Q: What chemical problem does this site pose? The target is a transposase IS200-like domain-containing protein from Planctomycetota, and the binder is a nanobody.

Target sequence: MNDEPLAYFITFTVYGTFLQGDARWWRSRNEGSRPPQPFLEQWHRDRLNHDVVLLDDEQRSVVEAEIQRLCEFRGWELWKANPRSNHVHVVVTATGYNGAKVRDQIKANCTRVIRERWPSFIDRPVWTAGGDWQCVNTEEELEQLIQYAGEAQDRKDRDVG

Starting nanobody sequence: QVQLQESGGGLVQPGGSLRLSCAASGTDVSSSFIGWYRQAPGKERELVASITSGGFLDYAESVEGRFTISRDNVKNTLYLQMNSLKPEDTAMYYCRDILTGSWGQGTQVTVSS

Predicted structure:
């Protein structure tokens, strides 16, 4: 049975940047029904093993170019890749691959090119472990998501034009 | 069929706070890609905050540190806590299921002395 999604929407974050939750408490996907504890800046910093290093403009360009290269190499259709300083969105059609594998291959190849160009990353993580992926099953959903990824992510430094 | 109903808007002084709610049906807020947009008079609708299906939070730079998006699985409701409100935050606020493109009707927030 070839029940393939039309595309994947993938999100992964720079190491040390976290999902932010309710103002009363910091919340992760794993908190479930547990009452959240008040988020403390001290708690957050105490759990990191390495400094947070955000992507600069050149690193964002290198990441975007590598995603494009990987997709061409794999025969994947890249609809949008939008690396920001603290996270990356990718919309991609990857027939024959599941979403977690696509996310992991993108992350691994981006790590490689970052470490090749900036050796200070060799002994530290570039990305938060894991990341998000979800299936895109209709052309209407794909159109909405391409628009979201482009507009929401481009209005910061890339709206000059 | 996704249906979204916003509430909680109103008139507030600069520096004040409001909490917006978006009651959802036809989708499960706990696993949806859903967020808040706003449209000020004469401007285009812009993203304010969103949660992906996997729980990643994204905020517009103009609101980061002041606004907090959250959700309540039991009530199937999305929230936007807005603190330190400024006149520039005056807009119609909309809830959106981003993957389906469904919009709520909007709730007005006015920040004025």
């Amino acid at each position: 049975m070839n029940d393939e999604p039309l595309a994947y929407f993938i999100t992964f974050t720079v190491y040390g940047t976290f999902l932010q939750g309710d103002a009363r408490w910091w919340r992760s996907r794993n908190e479930g029904s547990r009452p959240p504890q008040p988020f403390l800046e001290q708690w957050h910093r105490d759990r990191l093993n390495h400094d947070v290093v955000l992507l600069d403009d050149e690193q964002r360009s290198v990441v975007e170019a590598e995603i494009q290269r990987l997709c061409e190499f794999r025969g994947w259709e890249l609809w949008k890749a939008n690396p920001r300083s603290n996270h990356v969105h990718v919309v991609v059609t990857a027939t024959g691959y599941n979403g977690a594998k696509v996310r992991d291959q993108i992350k691994a190849n981006c790590t490689r090119v970052i470490r090749e160009r900036w050796p200070s990353f060799i002994d530290r993580p570039v990305w938060t472990a894991g990341g998000d992926w979800q299936c895109v099953n209709t052309e209407e959903e794909l159109e909405q998501l391409i628009q979201y990824a482009g507009e929401a992510q481009d209005r910061k430094d890339r709206d000059v034009g | 069929q996704v249906q979204l109903q916003e509430s909680g808007g109103g008139l507030v002084q600069p520096g004040g706070s409001l909490r917006l709610s978006c009651a959802a049906s036809g989708t499960d807020v706990s696993s949806s890609f859903i967020g808040w947009y706003r449209q000020a008079p004469g401007k285009e609708r812009e993203l304010v905050a969103s949660i992906t299906s996997g729980g990643f939070l994204d905020y517009a730079e103009s609101v980061e540190g002041r606004f907090t998006i959250s959700r309540d699985n039991v009530k199937n409701t999305l929230y936007l806590q807005m603190n330190s409100l400024k006149p520039e935050d005056t807009a119609m606020y909309y809830c959106r299921d981003i993957l389906t493109g469904s919009w709520g009707q909007g709730t007005q927030v006015t920040v004025s002395s």

A: The binder must cover greasy groups while satisfying the polar ones among them. The target presents Phe9, Thr11, Thr13, His87, His89, Asp132 and Gln134 on strands, Glu141, Gln144, Leu145 and Tyr148 on helical surface, and a loop from Ala152 to Lys156. Every structure and binding outcome here is a computed prediction, not a measurement. Numbering runs sequentially along each chain, without an antibody scheme.

Q: The starting nanobody is the current lead. Is Gly54Gln likely to make it stickier toward the target?

A: No, likely unchanged. In CDR2, glycine only grazes the target's Asp132, whereas glutamine rests against it. The binder shifts, its Tyr37 meeting the target's Glu151 while its Phe56 leaves the target's His87 and His89. Gains and losses may cancel, and the lead stays.

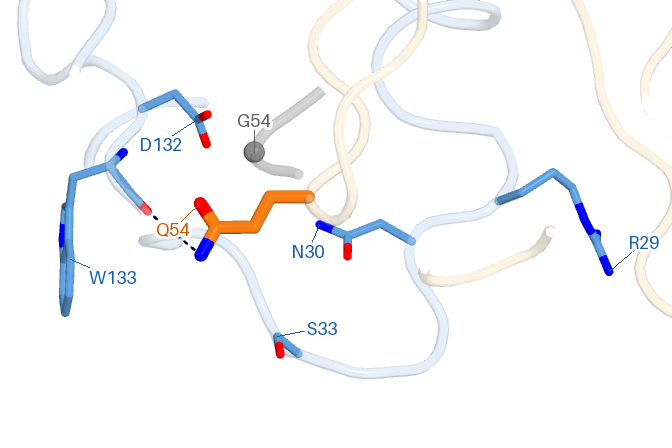
Gly54Gln near the target's Asp132 and Trp133, with the old side chain gray, the new one orange and target residues blue. Here and below, any dashes link polar atoms that lie close in one sampled model; a bond that most other predictions lack is treated as absent in the text.

Q: Evaluate the effect of Gly55Thr on affinity.

A: No discernible effect is predicted. Neither glycine nor threonine at this CDR2 position touches the target consistently. The pose moves, but the new hydroxyl and methyl groups find no lasting partner, and Gly55 remains.

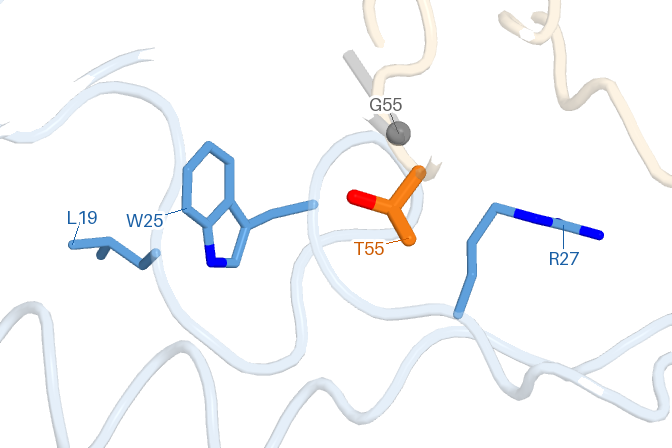
Gly55Thr with the target's Leu19, Trp25 and Arg27.

Q: Suppose someone swaps in Phe56Asn. Is that an upgrade for binding?

A: No, a predicted downgrade. This CDR2 ring lies across the target's Thr11, Thr13, His87 and His89. With asparagine, the complex has no reliable predicted arrangement, so its contacts cannot be read. A small polar amide probably cannot replace a broad nonpolar face over these strands. Phe56 stays.

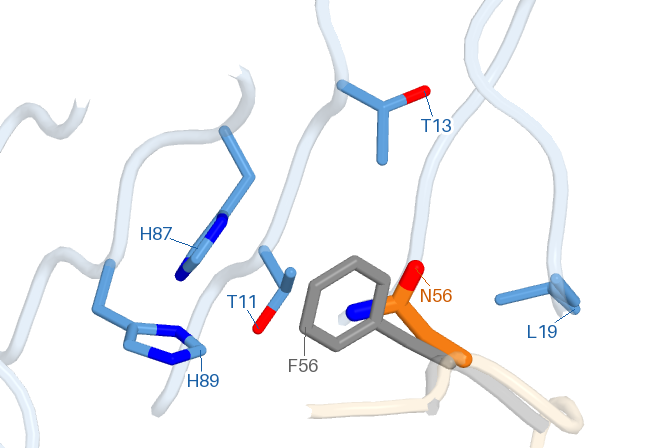
Phe56Asn laid onto the earlier design's pose, beside the target's Thr11, Thr13, His87 and His89.

Q: Is the Ser31Leu design expected to keep, gain or lose binding?

A: Likely to keep it. Neither side chain at this CDR1 position makes a persistent contact, so the extra hydrocarbon has nothing on the target to cover. The binder's Asp58 picks up a hydrogen bond to the target's His89 as the pose adjusts, without a clear benefit. The lead is unchanged.

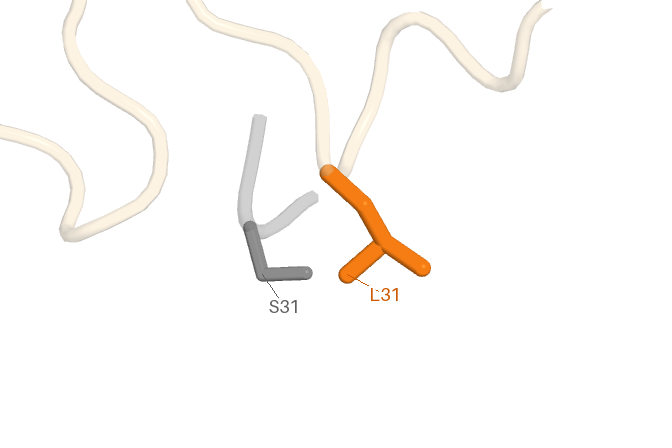
Ser31Leu, with no target residue near enough to be drawn.

Q: Verdict on Asp58Glu?

A: Beneficial, by prediction. Aspartate in CDR2 hydrogen-bonds to the target's Tyr148 and Gln153. Glutamate gives up the Gln153 bond but retains Tyr148, forms a salt bridge with the target's Arg84, bonds to His87 and His89, and rests against His87. The charge is the same, so the extra methylene probably helps by carrying the carboxylate within reach of these partners. This design becomes the current lead.

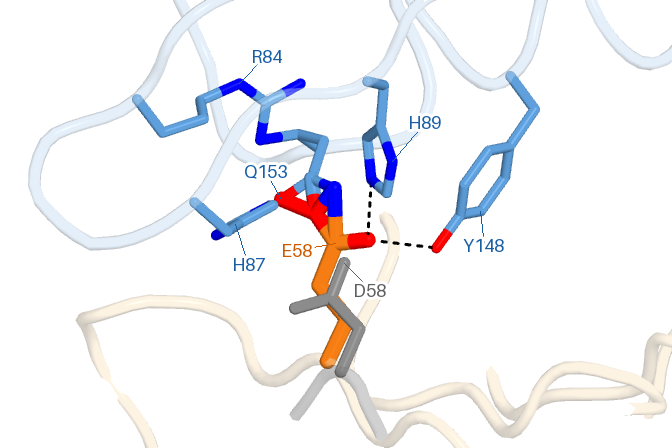
Asp58Glu among the target's Arg84, His87, His89, Tyr148 and Gln153.

Q: Is Phe33Ile an upgrade over the current lead for binding?

A: Yes, it's a predicted upgrade. Phenylalanine in CDR1 contacts the target's Phe9, Leu145 and Tyr148, and isoleucine retains Phe9 and Tyr148. The binder resettles: its Glu58 loses the bond to Tyr148 but meets the target's Ala152, and its framework Glu61 lies against the target's Gln153, with a backbone hydrogen bond. A smaller hydrophobic side chain may allow a better overall seating. Ile33 joins Glu58 in the lead.

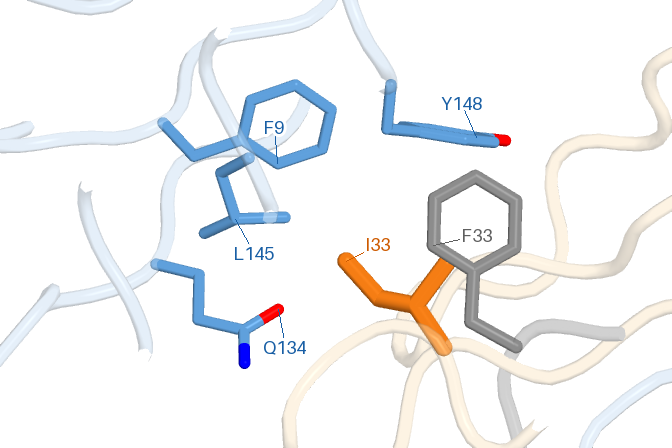
Phe33Ile beside the target's Phe9, Gln134, Leu145 and Tyr148.

Q: Is Ile51Tyr likely to make the binder stickier?

A: No, likely less sticky. Isoleucine here in CDR2 has no regular target contact, and tyrosine merely brushes the target's Tyr148. The binder's Ser53 gains a hydrogen bond to the target's Asp132, while its Glu61 loses one to the target's Asp154 backbone. Position 51 usually faces a nanobody's core, so a bulky ring might disturb the loop's support. Ile51 is retained.

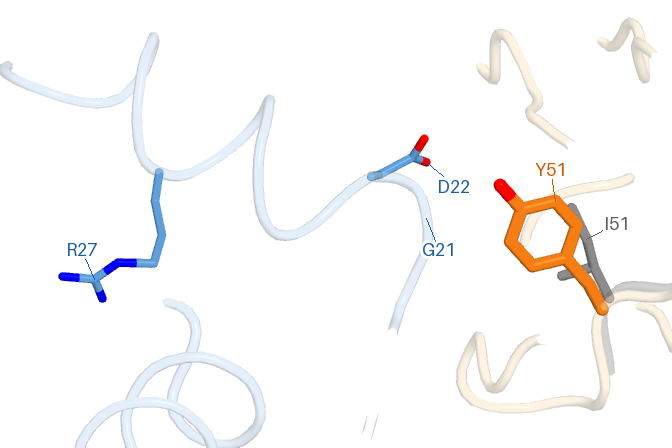
Ile51Tyr with the target's Gly21, Asp22 and Arg27.

Q: Evaluate the effect of Glu58Arg on affinity.

A: Predicted affinity falls sharply. The lead's glutamate hydrogen-bonds to the target's His87, His89 and Gln153 backbone, and touches Ala152. The arginine design yields no trustworthy pose. Replacing an acceptor with a longer, positively charged donor plausibly breaks this polar network, so Glu58 stays.

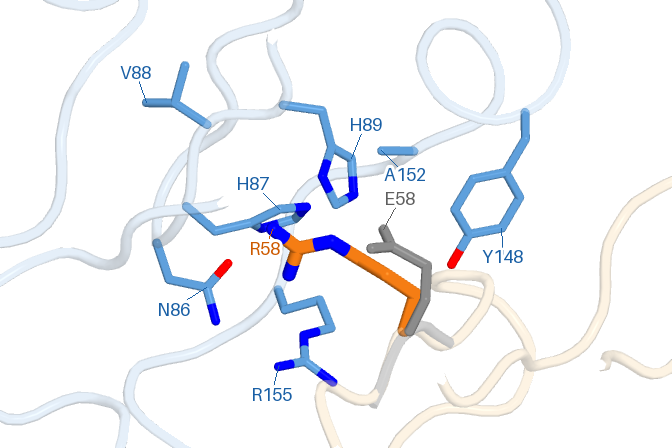
Glu58Arg laid onto the earlier design's pose, near the target's His87, His89, Tyr148, Ala152 and Arg155.

Q: Suppose Leu57Met goes in. Would binding improve?

A: No, it is a downgrade in the predictions. This CDR2 leucine uses its backbone to hydrogen-bond to the target's Arg155, whereas methionine lies against the target's Ala23 and Arg24. In the altered pose, the binder's Gly54 backbone bonds to the target's Asp132, but its Glu58 and Glu61 lose contacts with the target's Ala152 and Gln153, respectively. The flexible side chain may favor a seating that loosens the hold on that loop. Leu57 remains.

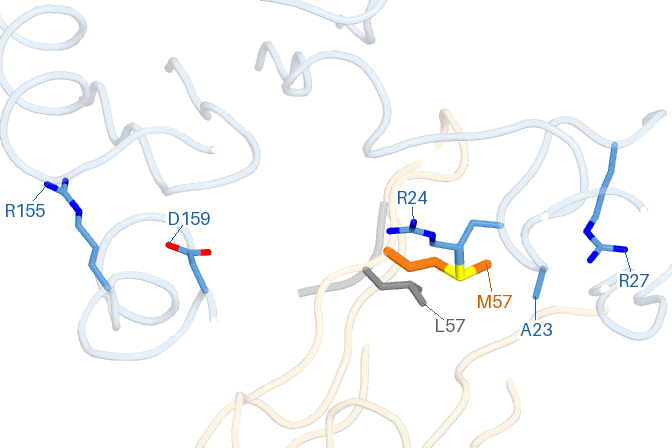
Leu57Met with the target's Ala23, Arg24 and Arg155.

Q: Should the Gly54Ala design keep, gain or lose binding?

A: It is expected to lose a great deal. The added methyl sits against the target's Asp132, which glycine hardly reaches. The binder's Ser53 loses its hydrogen bond to the target's Gln134, and its Glu61 loses contacts with the target's Gln153 and Asp154. Bulk alone is a poor explanation, since glutamine is tolerated in the starting design. The different background or side-chain polarity could matter, but the contacts do not settle it. Gly54 stays.

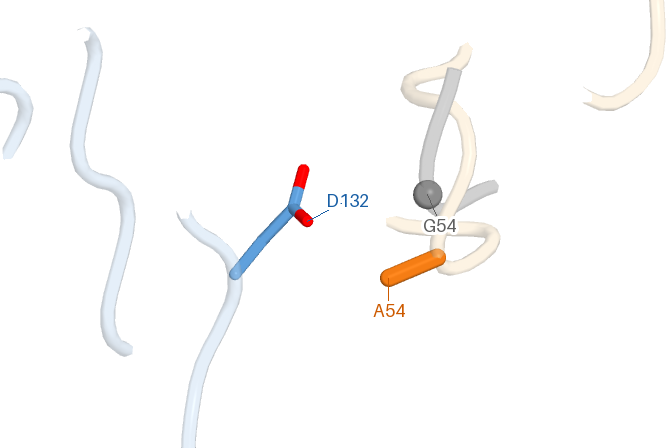
Gly54Ala next to the target's Asp132.

Q: Verdict on Leu99Tyr?

A: Strongly detrimental, as modelled. This CDR3 leucine nestles against the target's Glu141 and Leu145. Tyrosine touches both and adds a hydrogen bond to the target's Cys135 backbone. However, the pose changes, and the binder's Glu61 loses contacts with the target's Gln153 and Asp154. Accommodating the hydroxyl-bearing ring may cost more elsewhere than it gains locally. The lead keeps leucine.

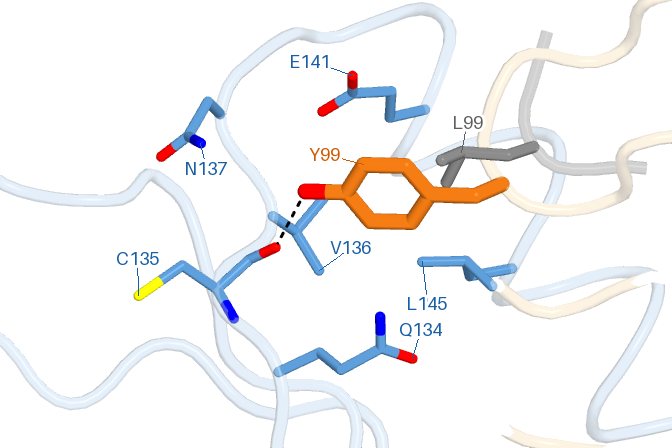
Leu99Tyr beside the target's Cys135, Glu141 and Leu145.

Q: Is Leu99Gln an upgrade over the current lead?

A: No, it's a large predicted downgrade. Glutamine preserves leucine's contacts and hydrogen-bonds to the target's Gln134 and Cys135 backbone. The binder's Ser53 and Gly54 also bond to the target's Asp132, but the pose shifts and the same Glu61 contacts disappear. Tyrosine and glutamine differ in size yet share a polar tip, suggesting that nonpolar packing suits this spot better than extra hydrogen bonds. Leu99 stays.

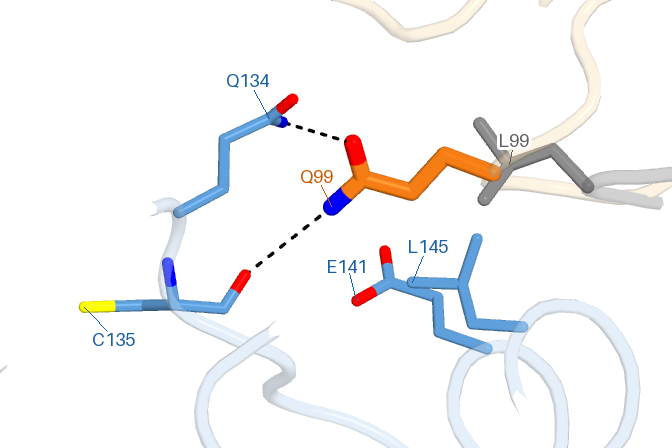
Leu99Gln among the target's Gln134, Cys135, Glu141 and Leu145.

Q: Is Arg96Lys likely to make the binder stickier?

A: Yes, likely stickier. Both side chains at this CDR3 position are positive, and both hydrogen-bond to the target's Gln144. The binder repositions, and its Glu61 gives up packing against the target's Gln153 and bonding to the Asp154 backbone. Lysine's smaller tip may fit more easily, but the contacts do not explain the gain. They also show that losing those Glu61 contacts cannot by itself account for the earlier setbacks. The current lead now carries Ile33, Glu58 and Lys96.

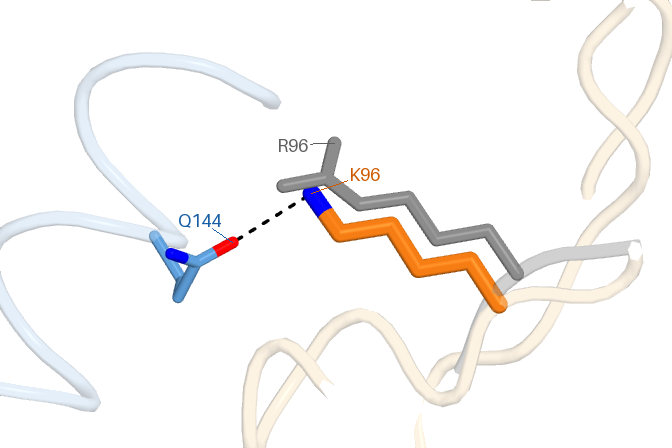
Arg96Lys facing the target's Gln144.

Q: Evaluate the effect of Gly101Arg on affinity.

A: Affinity is predicted to drop steeply. Glycine in CDR3 just skims the target's Gln144, and with arginine no dependable pose emerges. Although the target has several glutamates nearby, opposite charge does not guarantee a fit. The loop may need glycine's small size or backbone freedom, and the lead retains it.

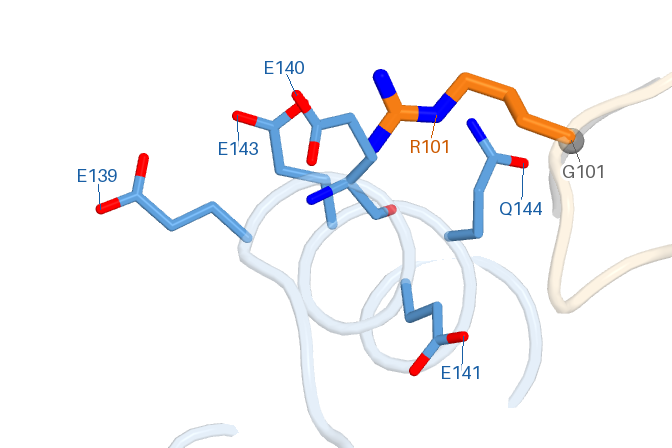
Gly101Arg laid onto the earlier design's pose, near the target's Glu139, Glu140, Glu141, Glu143 and Gln144.

Q: Suppose someone puts Glu58Asp into the current lead. Is that an upgrade?

A: No, a computed downgrade. Glutamate bonds to the target's His87 and His89 and contacts Ala152, while aspartate scarcely reaches His87. As the binder moves, its Ile33 meets the target's Gln134, but its Glu61 loses a backbone bond to the target's Gln153 and its Glu64 leaves the target's Arg155. This reversal supports the idea that reach matters as well as charge. Glu58 stays.

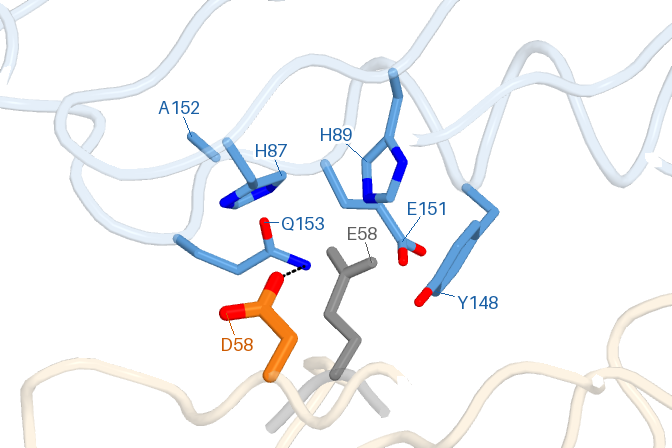
Glu58Asp with the target's His87, His89, Tyr148, Ala152 and Gln153.

Q: Is the Ser50Phe design expected to keep, gain or lose binding?

A: Likely to lose it, by a wide margin. This CDR2 serine sits against the target's Tyr148 and hydrogen-bonds to it. Phenylalanine leaves the binder's placement uncertain. It removes the hydroxyl and probably crowds a space suited to a small side chain, so Ser50 is kept.

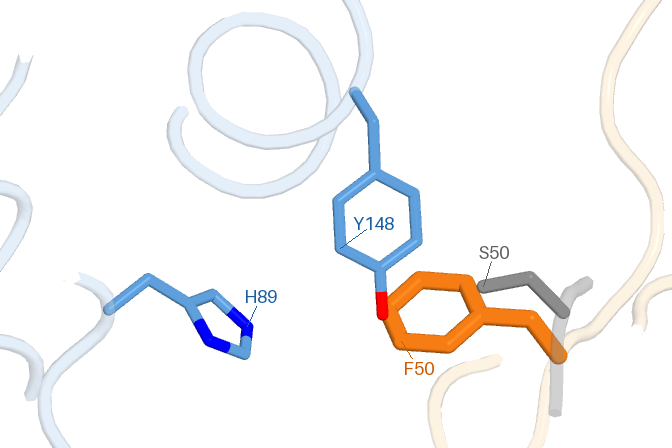
Ser50Phe beside the target's His89 and Tyr148.

Q: Verdict on Thr52Lys?

A: Highly detrimental, according to the prediction. In the lead, this CDR2 threonine makes only glancing contact with the target's Tyr148. Lysine lies along the target's Phe9, hydrogen-bonds to Thr11 and forms a salt bridge with Asp132. The shifted binder regains the bond from its Glu58 to Tyr148, but its Ser53 lets go of the target's Gln134 and its Leu99 leaves the target's Glu141. Burying a long, charged side chain may cost more than its new bonds repay. Thr52 remains.

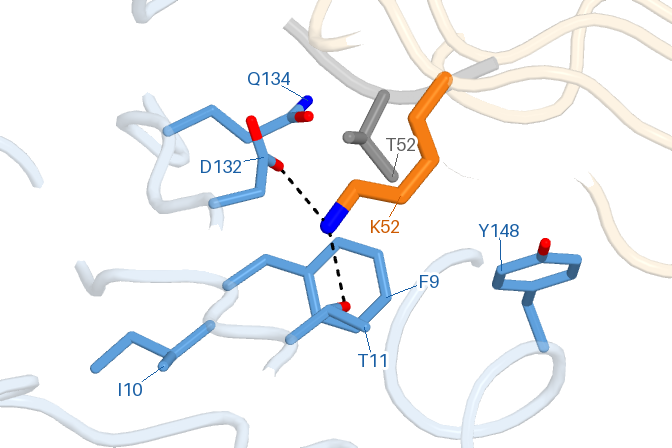
Thr52Lys among the target's Phe9, Thr11, Asp132, Gln134 and Tyr148.

Q: Is Gly55Leu an upgrade over the current lead?

A: No, it's an expected downgrade. Glycine and leucine alike only brush the target's Phe18, and the pose shifts without new packing. Threonine is tolerated here in the starting design, so glycine is not always required, and the contacts leave this loss unexplained. The lead stands.

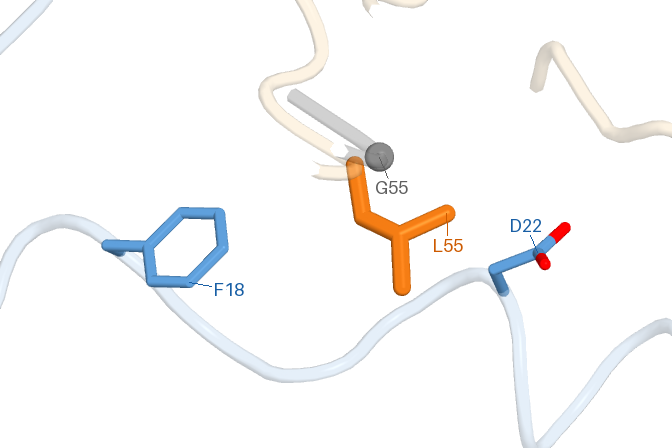
Gly55Leu near the target's Phe18 and Asp22.

Q: Which design comes out best overall?

A: The one combining Phe33Ile, Asp58Glu and Arg96Lys. It is predicted to bind far better than the starting nanobody, with a confidently modelled interface.

Final sequence: QVQLQESGGGLVQPGGSLRLSCAASGTDVSSSIIGWYRQAPGKERELVASITSGGFLEYAESVEGRFTISRDNVKNTLYLQMNSLKPEDTAMYYCKDILTGSWGQGTQVTVSS

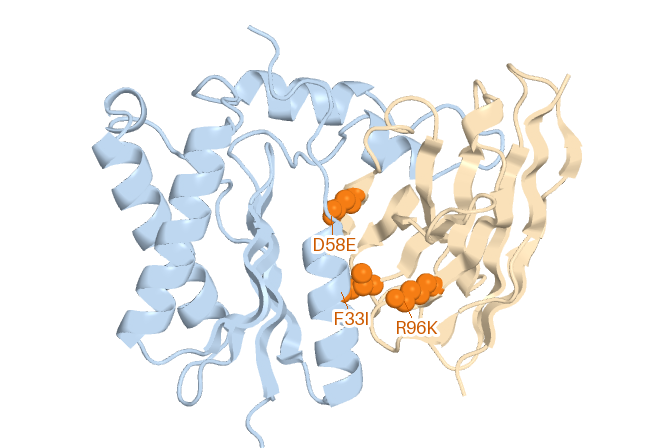
The whole final complex, with the target pale blue, the binder pale orange and the side chains that differ from the start as orange spheres.

Q: What does this target want from a binder?

A: The predictions favor close nonpolar packing alongside polar groups of the right length. The target's Tyr148 is surrounded by the binder's Ile33, Leu47, Ile98 and small, hydrogen-bonding Ser50. The binder's aromatic Phe56 covers the target's Thr11, Thr13 and His87, and its aliphatic Leu99 meets the target's Glu141 and Leu145.

For polar contacts, they favor glutamate at binder position 58 to reach the target's His87 and His89, and lysine at 96 for the target's Gln144. The binder's Ser53 bonds to the target's Gln134, while its framework Tyr37, Glu61 and Glu64 engage the target's Glu151, Gln153 and Lys156 backbone, though none of these positions is tested by mutation.

They disfavor large replacements at binder positions 50, 51, 52 and 101, polar ones at 56 and 99, methionine at 57, and a shorter or positive side chain at 58. Glycine remains the cautious choice at 54 and 55. A new hydrogen bond or salt bridge is worth having only when the rest of the interface can accommodate it.